Biochemist: This site poses a mixed chemical problem. Greasy valine, isoleucine and methionine side chains sit beside loops with exposed backbone groups, and acidic residues lie close by. A binder has to cover the grease without stranding the polar groups. The target is a thioredoxin-like fold domain-containing protein from the Parcubacteria group.
Target sequence: MAVVLQEISVPGCVDCARFKKLWVEKLSKEFSDAQFEEISAIEPEGQELVARHGIMASPGIVINGELFSVGPVNEKALREKLKRSSNNE
The binder is a 91-residue helical miniprotein, and this is the starting lead.
Starting binder sequence: GNEKEEKIKKEIKKIIEEVKKELGPSSAKSITITLAILDYVKKYLEGKRDKESVEKEKKEMREALKKVLSEKEIEKAEKIVDEKLEKILKN

The two are predicted to dock like this:
Amino acid sequence: MAVVLQEISVPGCVDCARFKKLWVEKLSKEFSDAQFEEISAIEPEGQELVARHGIMASPGIVINGELFSVGPVNEKALREKLKRSSNNE
Amino acid sequence: GNEKEEKIKKEIKKIIEEVKKELGPSSAKSITITLAILDYVKKYLEGKRDKESVEKEKKEMREALKKVLSEKEIEKAEKIVDEKLEKILKN
Repeated sequence: MAVVLQEISVPGCVDCARFKKLWVEKLSKEFSDAQFEEISAIEPEGQELVARHGIMASPGIVINGELFSVGPVNEKALREKLKRSSNNE
Repeated sequence: GNEKEEKIKKEIKKIIEEVKKELGPSSAKSITITLAILDYVKKYLEGKRDKESVEKEKKEMREALKKVLSEKEIEKAEKIVDEKLEKILKN
């Protein structure tokens, strides 16, 4: 089963850019079956996700519909979560 | 999308970026700040901009920002938003 990771971002967000680089350069290769979607909070879809999950800090990371984290992303914690999600079919 | 909508989105993005730059880095509150400014700027650019509506909409933005910003920070944000909106309308 494919993991779907949604990153909710905002304009001028340094931590969002840092996460996107981490994903593109490392995690997408390690978790090649995972799907990545970057969603801006200024777009209707992003606003809906912000409201649904109570996201107050950027980036918001939602994995398979479950809020994982907000704010600067912990690489170790994220990698561990992705491993569990990949194994839990 | 709509050429007018895309232009408005670009201007909103610039305003939000400037406000966050002046207030300093804080990802912990960035969503709330972004959405409060977005709501006000959209209403301003898309509306009639009569005095009563603008004052009401700006008050709503201030109340939203109060949840995460000090009065001084709100004053800075308002000043930037006002200046940028004024420039947009002149062009």

Structural biologist: Everything we discuss, structures and outcomes alike, is computed; none of it has been measured at the bench. In the starting model, two binder helices make the contact. On helix 1, K9 forms a salt bridge with the target's E43, K13, I16 and E17 rest on its P11, and K20 hydrogen-bonds to the backbone of P11. On helix 2, S27 hydrogen-bonds to D15, S30 to S58, I31 fills a pocket lined by V10, V50, I55, M56 and A57, T34 touches V10, and L38 covers I42.

Biochemist: Start with helix 2. One variant combines A28->G, K29->E, I31->T and L38->I. I31 is the pocket residue, L38 sits on the target's I42, and A28 and K29 only graze M56. Beneficial, detrimental or neutral?

Structural biologist: Detrimental, by a large predicted margin. The variant has no reliable modelled pose, so its new contacts can't be read. My inference is that threonine, smaller and more polar than isoleucine, fills the greasy pocket poorly, but four substitutions came together and none can be blamed alone.

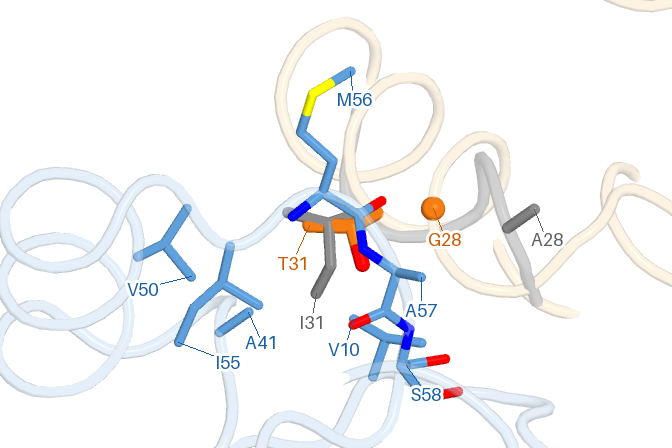
I31->T and A28->G laid onto the earlier design's pose, with the old side chains gray, the new ones orange and target residues including V10, V50, M56 and A57 blue. Here and below, any dashes link polar atoms that lie close in one sampled model; a bond that most other predictions lack is treated as absent in the text.

Biochemist: The next variant is a single substitution, S27->A, still on the starting design. S27 is near the start of helix 2, where its hydroxyl bonds to the target's D15. Does the binder bind better or worse?

Structural biologist: Worse, the model predicts. Alanine can't make a side-chain hydrogen bond, so the likely cost is a lost partner for D15. The pose is again uncertain, which makes that an inference from the old contact only.

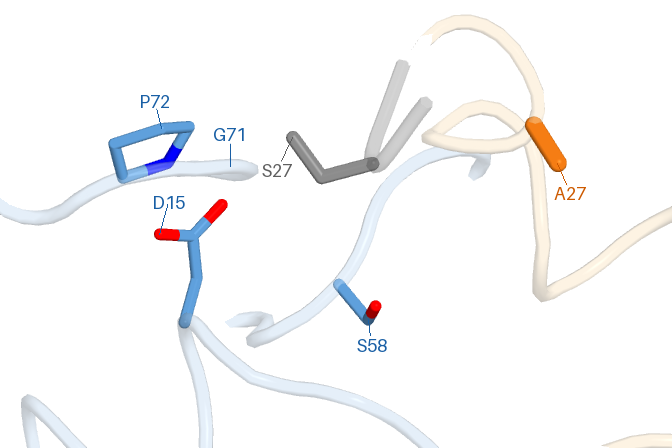
S27->A laid onto the earlier design's pose, with the target's D15, S58, G71 and P72.

Biochemist: Now K9->Y, E17->Q, S27->H and S30->E together. That touches the salt bridge to E43, the contact with P11, and both helix 2 serines. Affinity-enhancing or affinity-reducing?

Structural biologist: Expected to be neither. Y9 gives up the salt bridge and only skims the target's I42, P44 and Q47. Q17 stays on P11, H27 has no steady contact, and E30 keeps a hydrogen bond to S58. Gains and losses may cancel, but the contacts don't show how. The starting design remains the current lead.

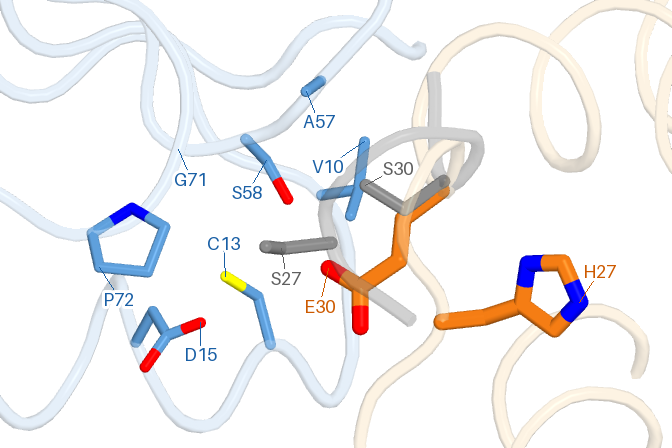
S30->E and S27->H beside target residues including C13, D15, S58 and P72.

Biochemist: What about I74->V, far from the interface on helix 4? Beneficial, detrimental or neutral?

Structural biologist: Neutral, as predicted. Neither side chain touches the target, and the swap removes just one methylene group, so a small effect is unsurprising. K13 also picks up a contact with the target's I42, with no visible benefit.

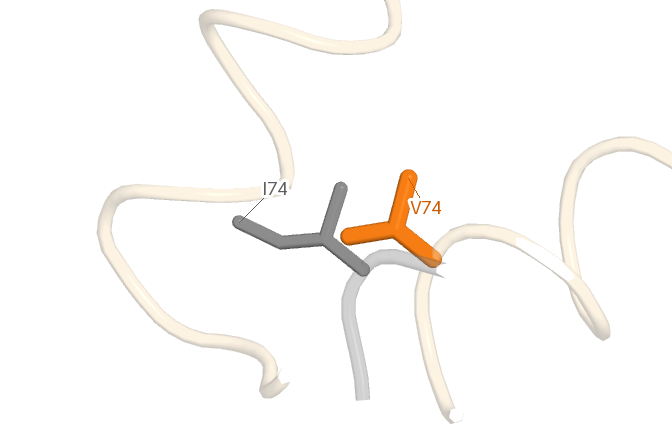
I74->V on the binder, with no target residue close enough to be drawn.

Biochemist: Back to the interface, with K20->M on helix 1 and T34->A on helix 2. K20 bonds to the backbone of the target's P11, and T34 sits on V10. Better or worse than the current lead?

Structural biologist: Better, and by a wide predicted margin, so both substitutions are carried forward. M20 loses the hydrogen bond but lies against the target's V10 and G12, while A34 still touches V10. K13 and I16 now reach I42 as well. A plausible reason is that an uncharged, greasy side chain suits V10 better than lysine does, though the pair can't be separated.

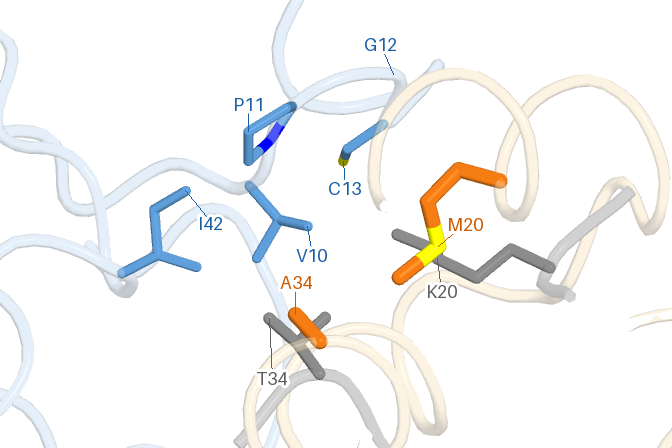
K20->M and T34->A beside the target's V10, P11, G12, C13 and I42.

Biochemist: In this new lead, S27 bonds to D15 through its side chain and to S58 backbone to backbone. Try S27->D alone. Enhancing or reducing?

Structural biologist: Expected to be reducing. D27 keeps the backbone bond to S58 and touches the target's P72, but its negative charge now sits close to D15, also negative. Repulsion between like charges is the likely reason.

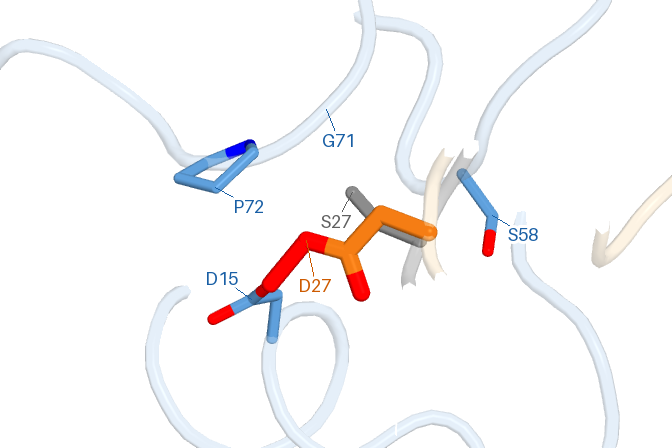
S27->D beside the target's D15, S58, G71 and P72.

Biochemist: Threonine keeps the hydroxyl. This variant pairs S27->T with E17->D, which shortens the acid resting on the target's P11. Beneficial, detrimental or neutral?

Structural biologist: Detrimental, with a large predicted loss. There is no dependable pose, so the contacts don't explain it. Either the extra methyl at 27 or the shorter acid at 17 could be at fault.

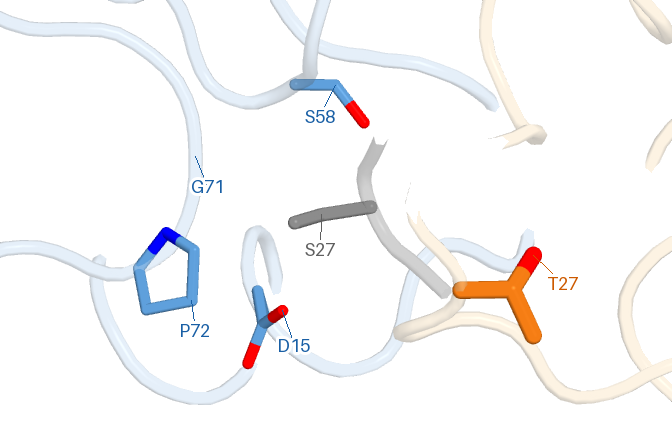
S27->T laid onto the earlier design's pose, with the target's D15, S58, G71 and P72.

Biochemist: Next, I31->V with L38->H. One trims the pocket residue, and the other puts a polar ring over the target's I42. Better or worse?

Structural biologist: Neither; predicted binding looks about equal. V31 still packs against V50, M56 and A57 but lets go of V10 and S58. H38 stays on I42 and adds a hydrogen bond to its backbone. Valine is still greasy, which may be why the pocket tolerates it. The current lead stays as it was.

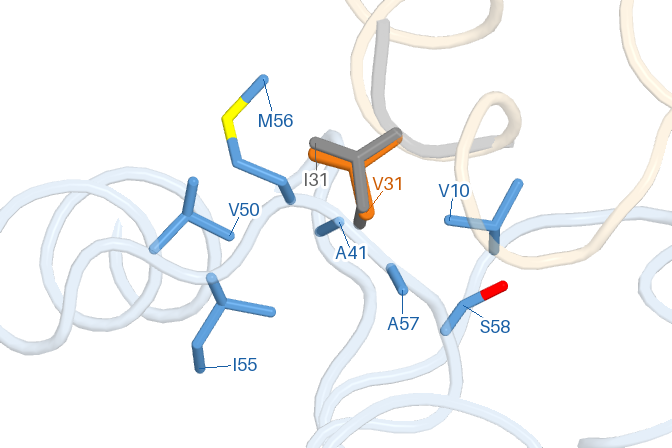
I31->V beside target residues including V10, V50, I55, M56 and A57.

Biochemist: Then S30->K by itself. S30 touches the target's V10 and hydrogen-bonds to S58. Enhancing or reducing?

Structural biologist: Expected to be reducing. K30 loses the bond to S58 and hovers loosely near V10, V14 and M56. A positive charge beside those nonpolar side chains is probably a poor trade. Contacts from S27 to D15 and from M20 to V10 weaken too.

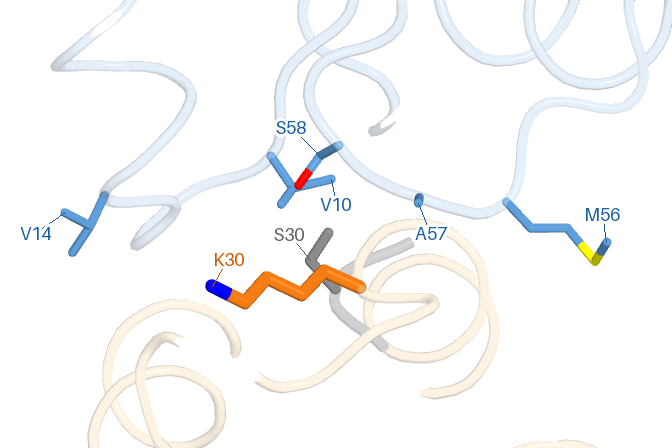
S30->K beside the target's V10, V14, M56, A57 and S58.

Biochemist: A greasier helix 2, then: S27->T, S30->I, I31->L and A34->Y. These replace both serines, reshape the pocket residue and put a large ring where alanine meets the target's V10. Beneficial, detrimental or neutral?

Structural biologist: Detrimental, and heavily so in the prediction. The model finds no trustworthy pose. Tyrosine is far bulkier than alanine and may not fit against V10, but with four substitutions at once that stays a suspicion.

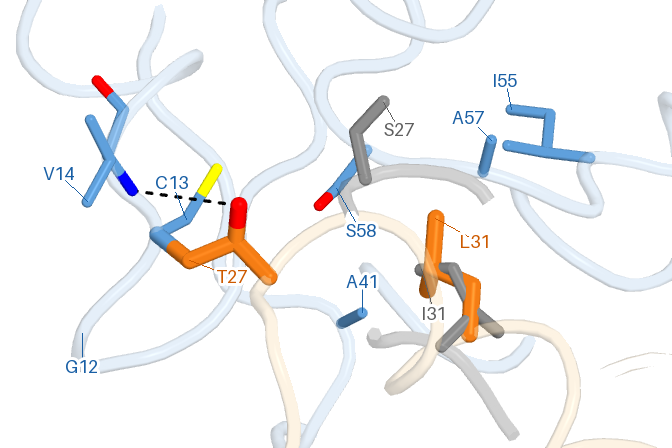
I31->L and S27->T beside target residues including C13, V14, I55, A57 and S58.

Biochemist: I31->Y on its own tests size in the pocket. Better or worse than the current lead?

Structural biologist: Worse, by prediction, even though Y31 makes more contacts. It reaches the target's I8, A41 and I55, and hydrogen-bonds to the backbone of I8 and G60. Meanwhile M20 and A34 lose V10, and S27 no longer packs on D15. The larger aromatic side chain probably costs its neighbours more than it earns.

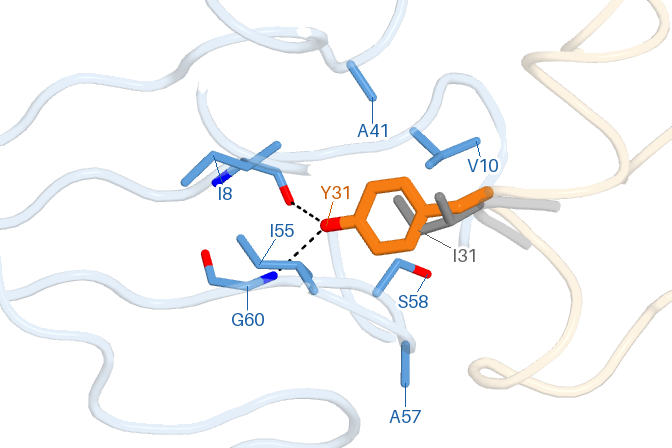
I31->Y beside target residues including I8, V10, A41, I55 and G60.

Biochemist: Does bulk fare differently one turn along? This variant has A34->F, next to the target's V10, and L38->V, over I42. Enhancing or reducing?

Structural biologist: Expected to be strongly reducing. F34 covers V10, P11, A41 and I42, but V38 is too short to keep a steady contact. I16 drops I42, while M20 and S30 drop V10. Bulk at 34 may be displacing its neighbours, though the loss at 38 can't be separated from it.

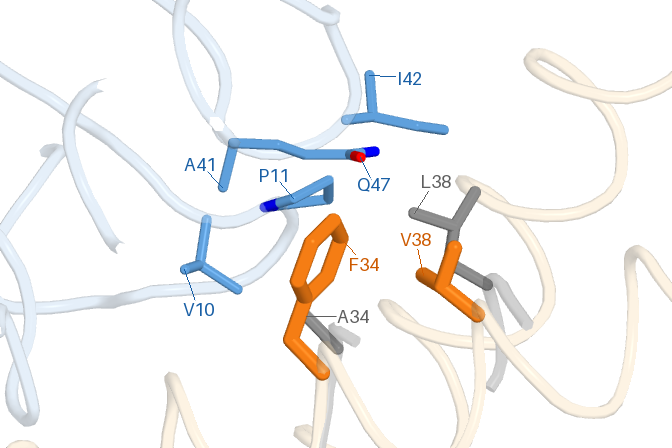
A34->F and L38->V beside the target's V10, P11, A41, I42 and Q47.

Biochemist: Position 27 again, with S27->M alongside E17->D. Methionine is long and has no hydroxyl to offer D15. Beneficial, detrimental or neutral?

Structural biologist: Detrimental, another large predicted drop. No pose can be trusted here. Methionine can't replace serine's hydrogen bond to the target's D15, which may contribute, but E17->D is present as well and remains a suspect.

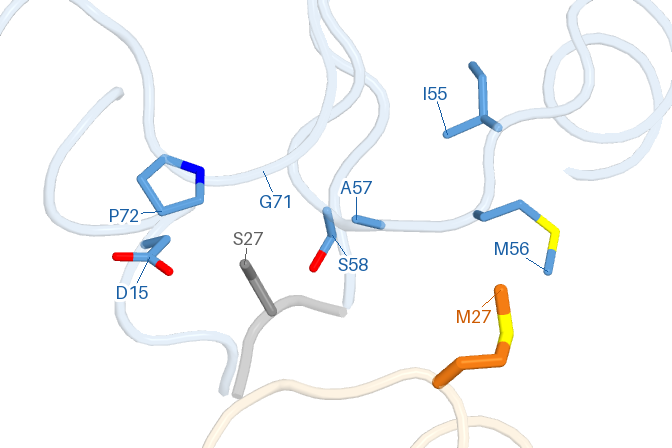
S27->M laid onto the earlier design's pose, with target residues including D15, M56, S58 and P72.

Biochemist: Now K4->R, E18->K, A28->S and I31->V. The first two positions on helix 1 don't touch the target, A28 barely meets M56 and A57, and I31 is the pocket residue. Better or worse?

Structural biologist: Better, the model predicts, so all four are carried forward. Yet the contacts don't explain it. R4 and K18 still touch nothing on the target, S28 is as marginal as A28 was, and V31 keeps V50, M56 and A57 while losing V10 and S58. The gain belongs to the set.

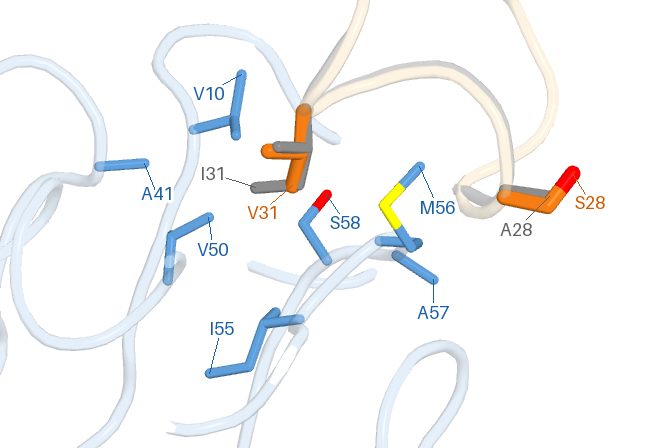
I31->V and A28->S beside target residues including V10, V50, M56, A57 and S58.

Biochemist: On that lead, try M20->R, K21->L, S30->H and T32->V. M20 lies on the target's V10 and G12, S30 bonds to S58, K21 makes no contact and T32 hardly any. Enhancing or reducing?

Structural biologist: Expected to be strongly reducing. The pose is unreliable, so only the old contacts can guide us. Returning a positive charge to position 20, beside V10, is a likely problem, but the other three may share the blame.

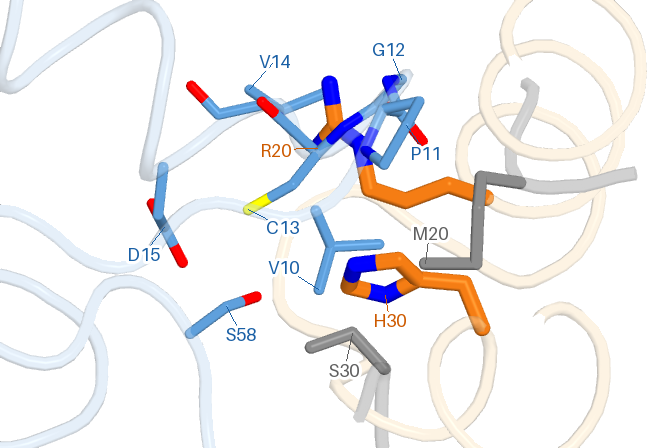
M20->R and S30->H laid onto the earlier design's pose, with target residues including V10, G12, D15 and S58.

Biochemist: A gentler change at 20 comes with M20->I, S27->D, K29->R and L38->K. Beneficial, detrimental or neutral?

Structural biologist: Detrimental, in the prediction. I20 keeps both V10 and G12, R29 merely brushes the target's M56, and K38 still lies along I42. D27 again puts a negative charge near D15, the likeliest culprit given that S27->D alone is also predicted to weaken binding.

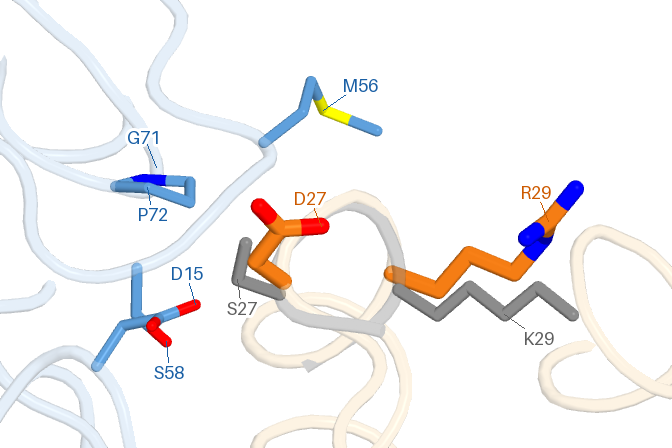
S27->D and K29->R beside the target's D15, M56, S58, G71 and P72.

Biochemist: And S30->Q alone? It is longer than serine and polar, but uncharged. Better or worse than the current lead?

Structural biologist: Better, by prediction, and it is carried forward. Q30 keeps the hydrogen bond to the target's S58 and exchanges V10 for C13. Its length and neutral polarity probably let it do both. There are costs: S27 loses its side-chain bond to D15, M20 loses V10, and K13 loses I42.

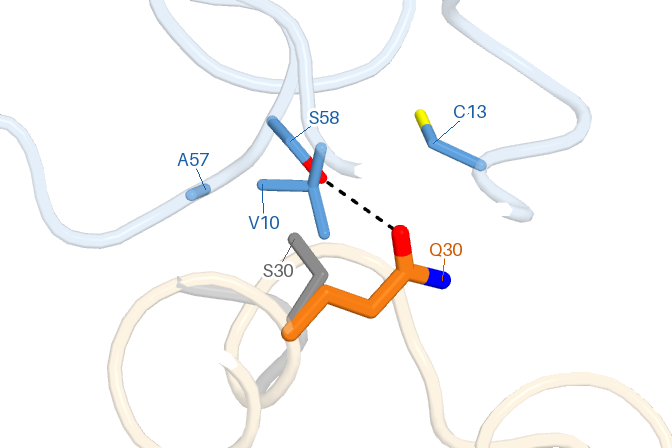
S30->Q beside the target's V10, C13, A57 and S58.

Biochemist: Which design is the overall best?

Structural biologist: This one, the last lead. It carries K4->R, E18->K, K20->M, A28->S, S30->Q, I31->V and T34->A, and is predicted to bind far better than the start.
Final binder sequence: GNEREEKIKKEIKKIIEKVMKELGPSSSKQVTIALAILDYVKKYLEGKRDKESVEKEKKEMREALKKVLSEKEIEKAEKIVDEKLEKILKN

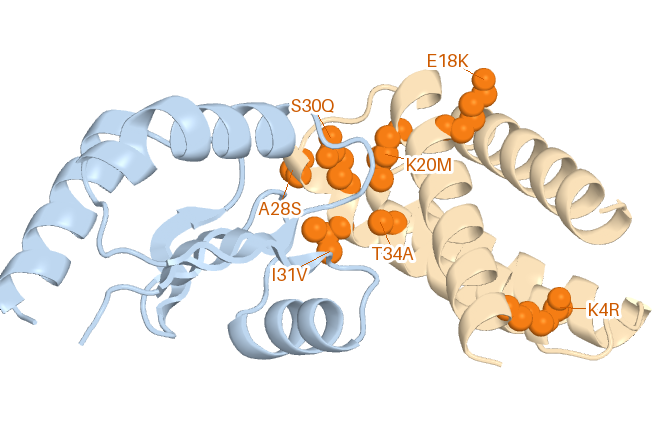
The whole final complex, with the target pale blue, the binder pale orange, and the side chains that differ from the start as orange spheres.

Biochemist: So what does this target want from a binder?

Structural biologist: On helix 2, the predictions favor a mid-sized greasy side chain at 31, against V50, M56 and A57. Valine is accepted, whereas tyrosine is too much. At 30 they favor a neutral polar side chain that holds S58; glutamine does best, and lysine loses the bond. At 34, small alanine sits in the best designs, and both variants with a large ring there fare badly, though never in isolation.

Biochemist: And position 27, facing D15?

Structural biologist: Serine is the safest choice. Alanine and aspartate are each predicted to be worse alone, and a negative charge near D15 is best avoided. The side-chain bond itself isn't essential, since the final design lacks it and keeps only the backbone bond to S58.

Biochemist: What about helix 1 and the far end of helix 2?

Structural biologist: At 20, the predictions favor uncharged, greasy methionine beside G12 and V10, with the caveat that it arrived together with T34->A. K13, I16 and E17 cover P11, and K9 pairs with E43, although losing that salt bridge in a mixed variant costs nothing overall. At 38, leucine covers I42. Histidine is tolerated there, while valine loses the contact in a variant that does poorly. Above all, more contacts don't guarantee a better prediction: a bulky side chain can gain several and still disturb the neighbours that matter.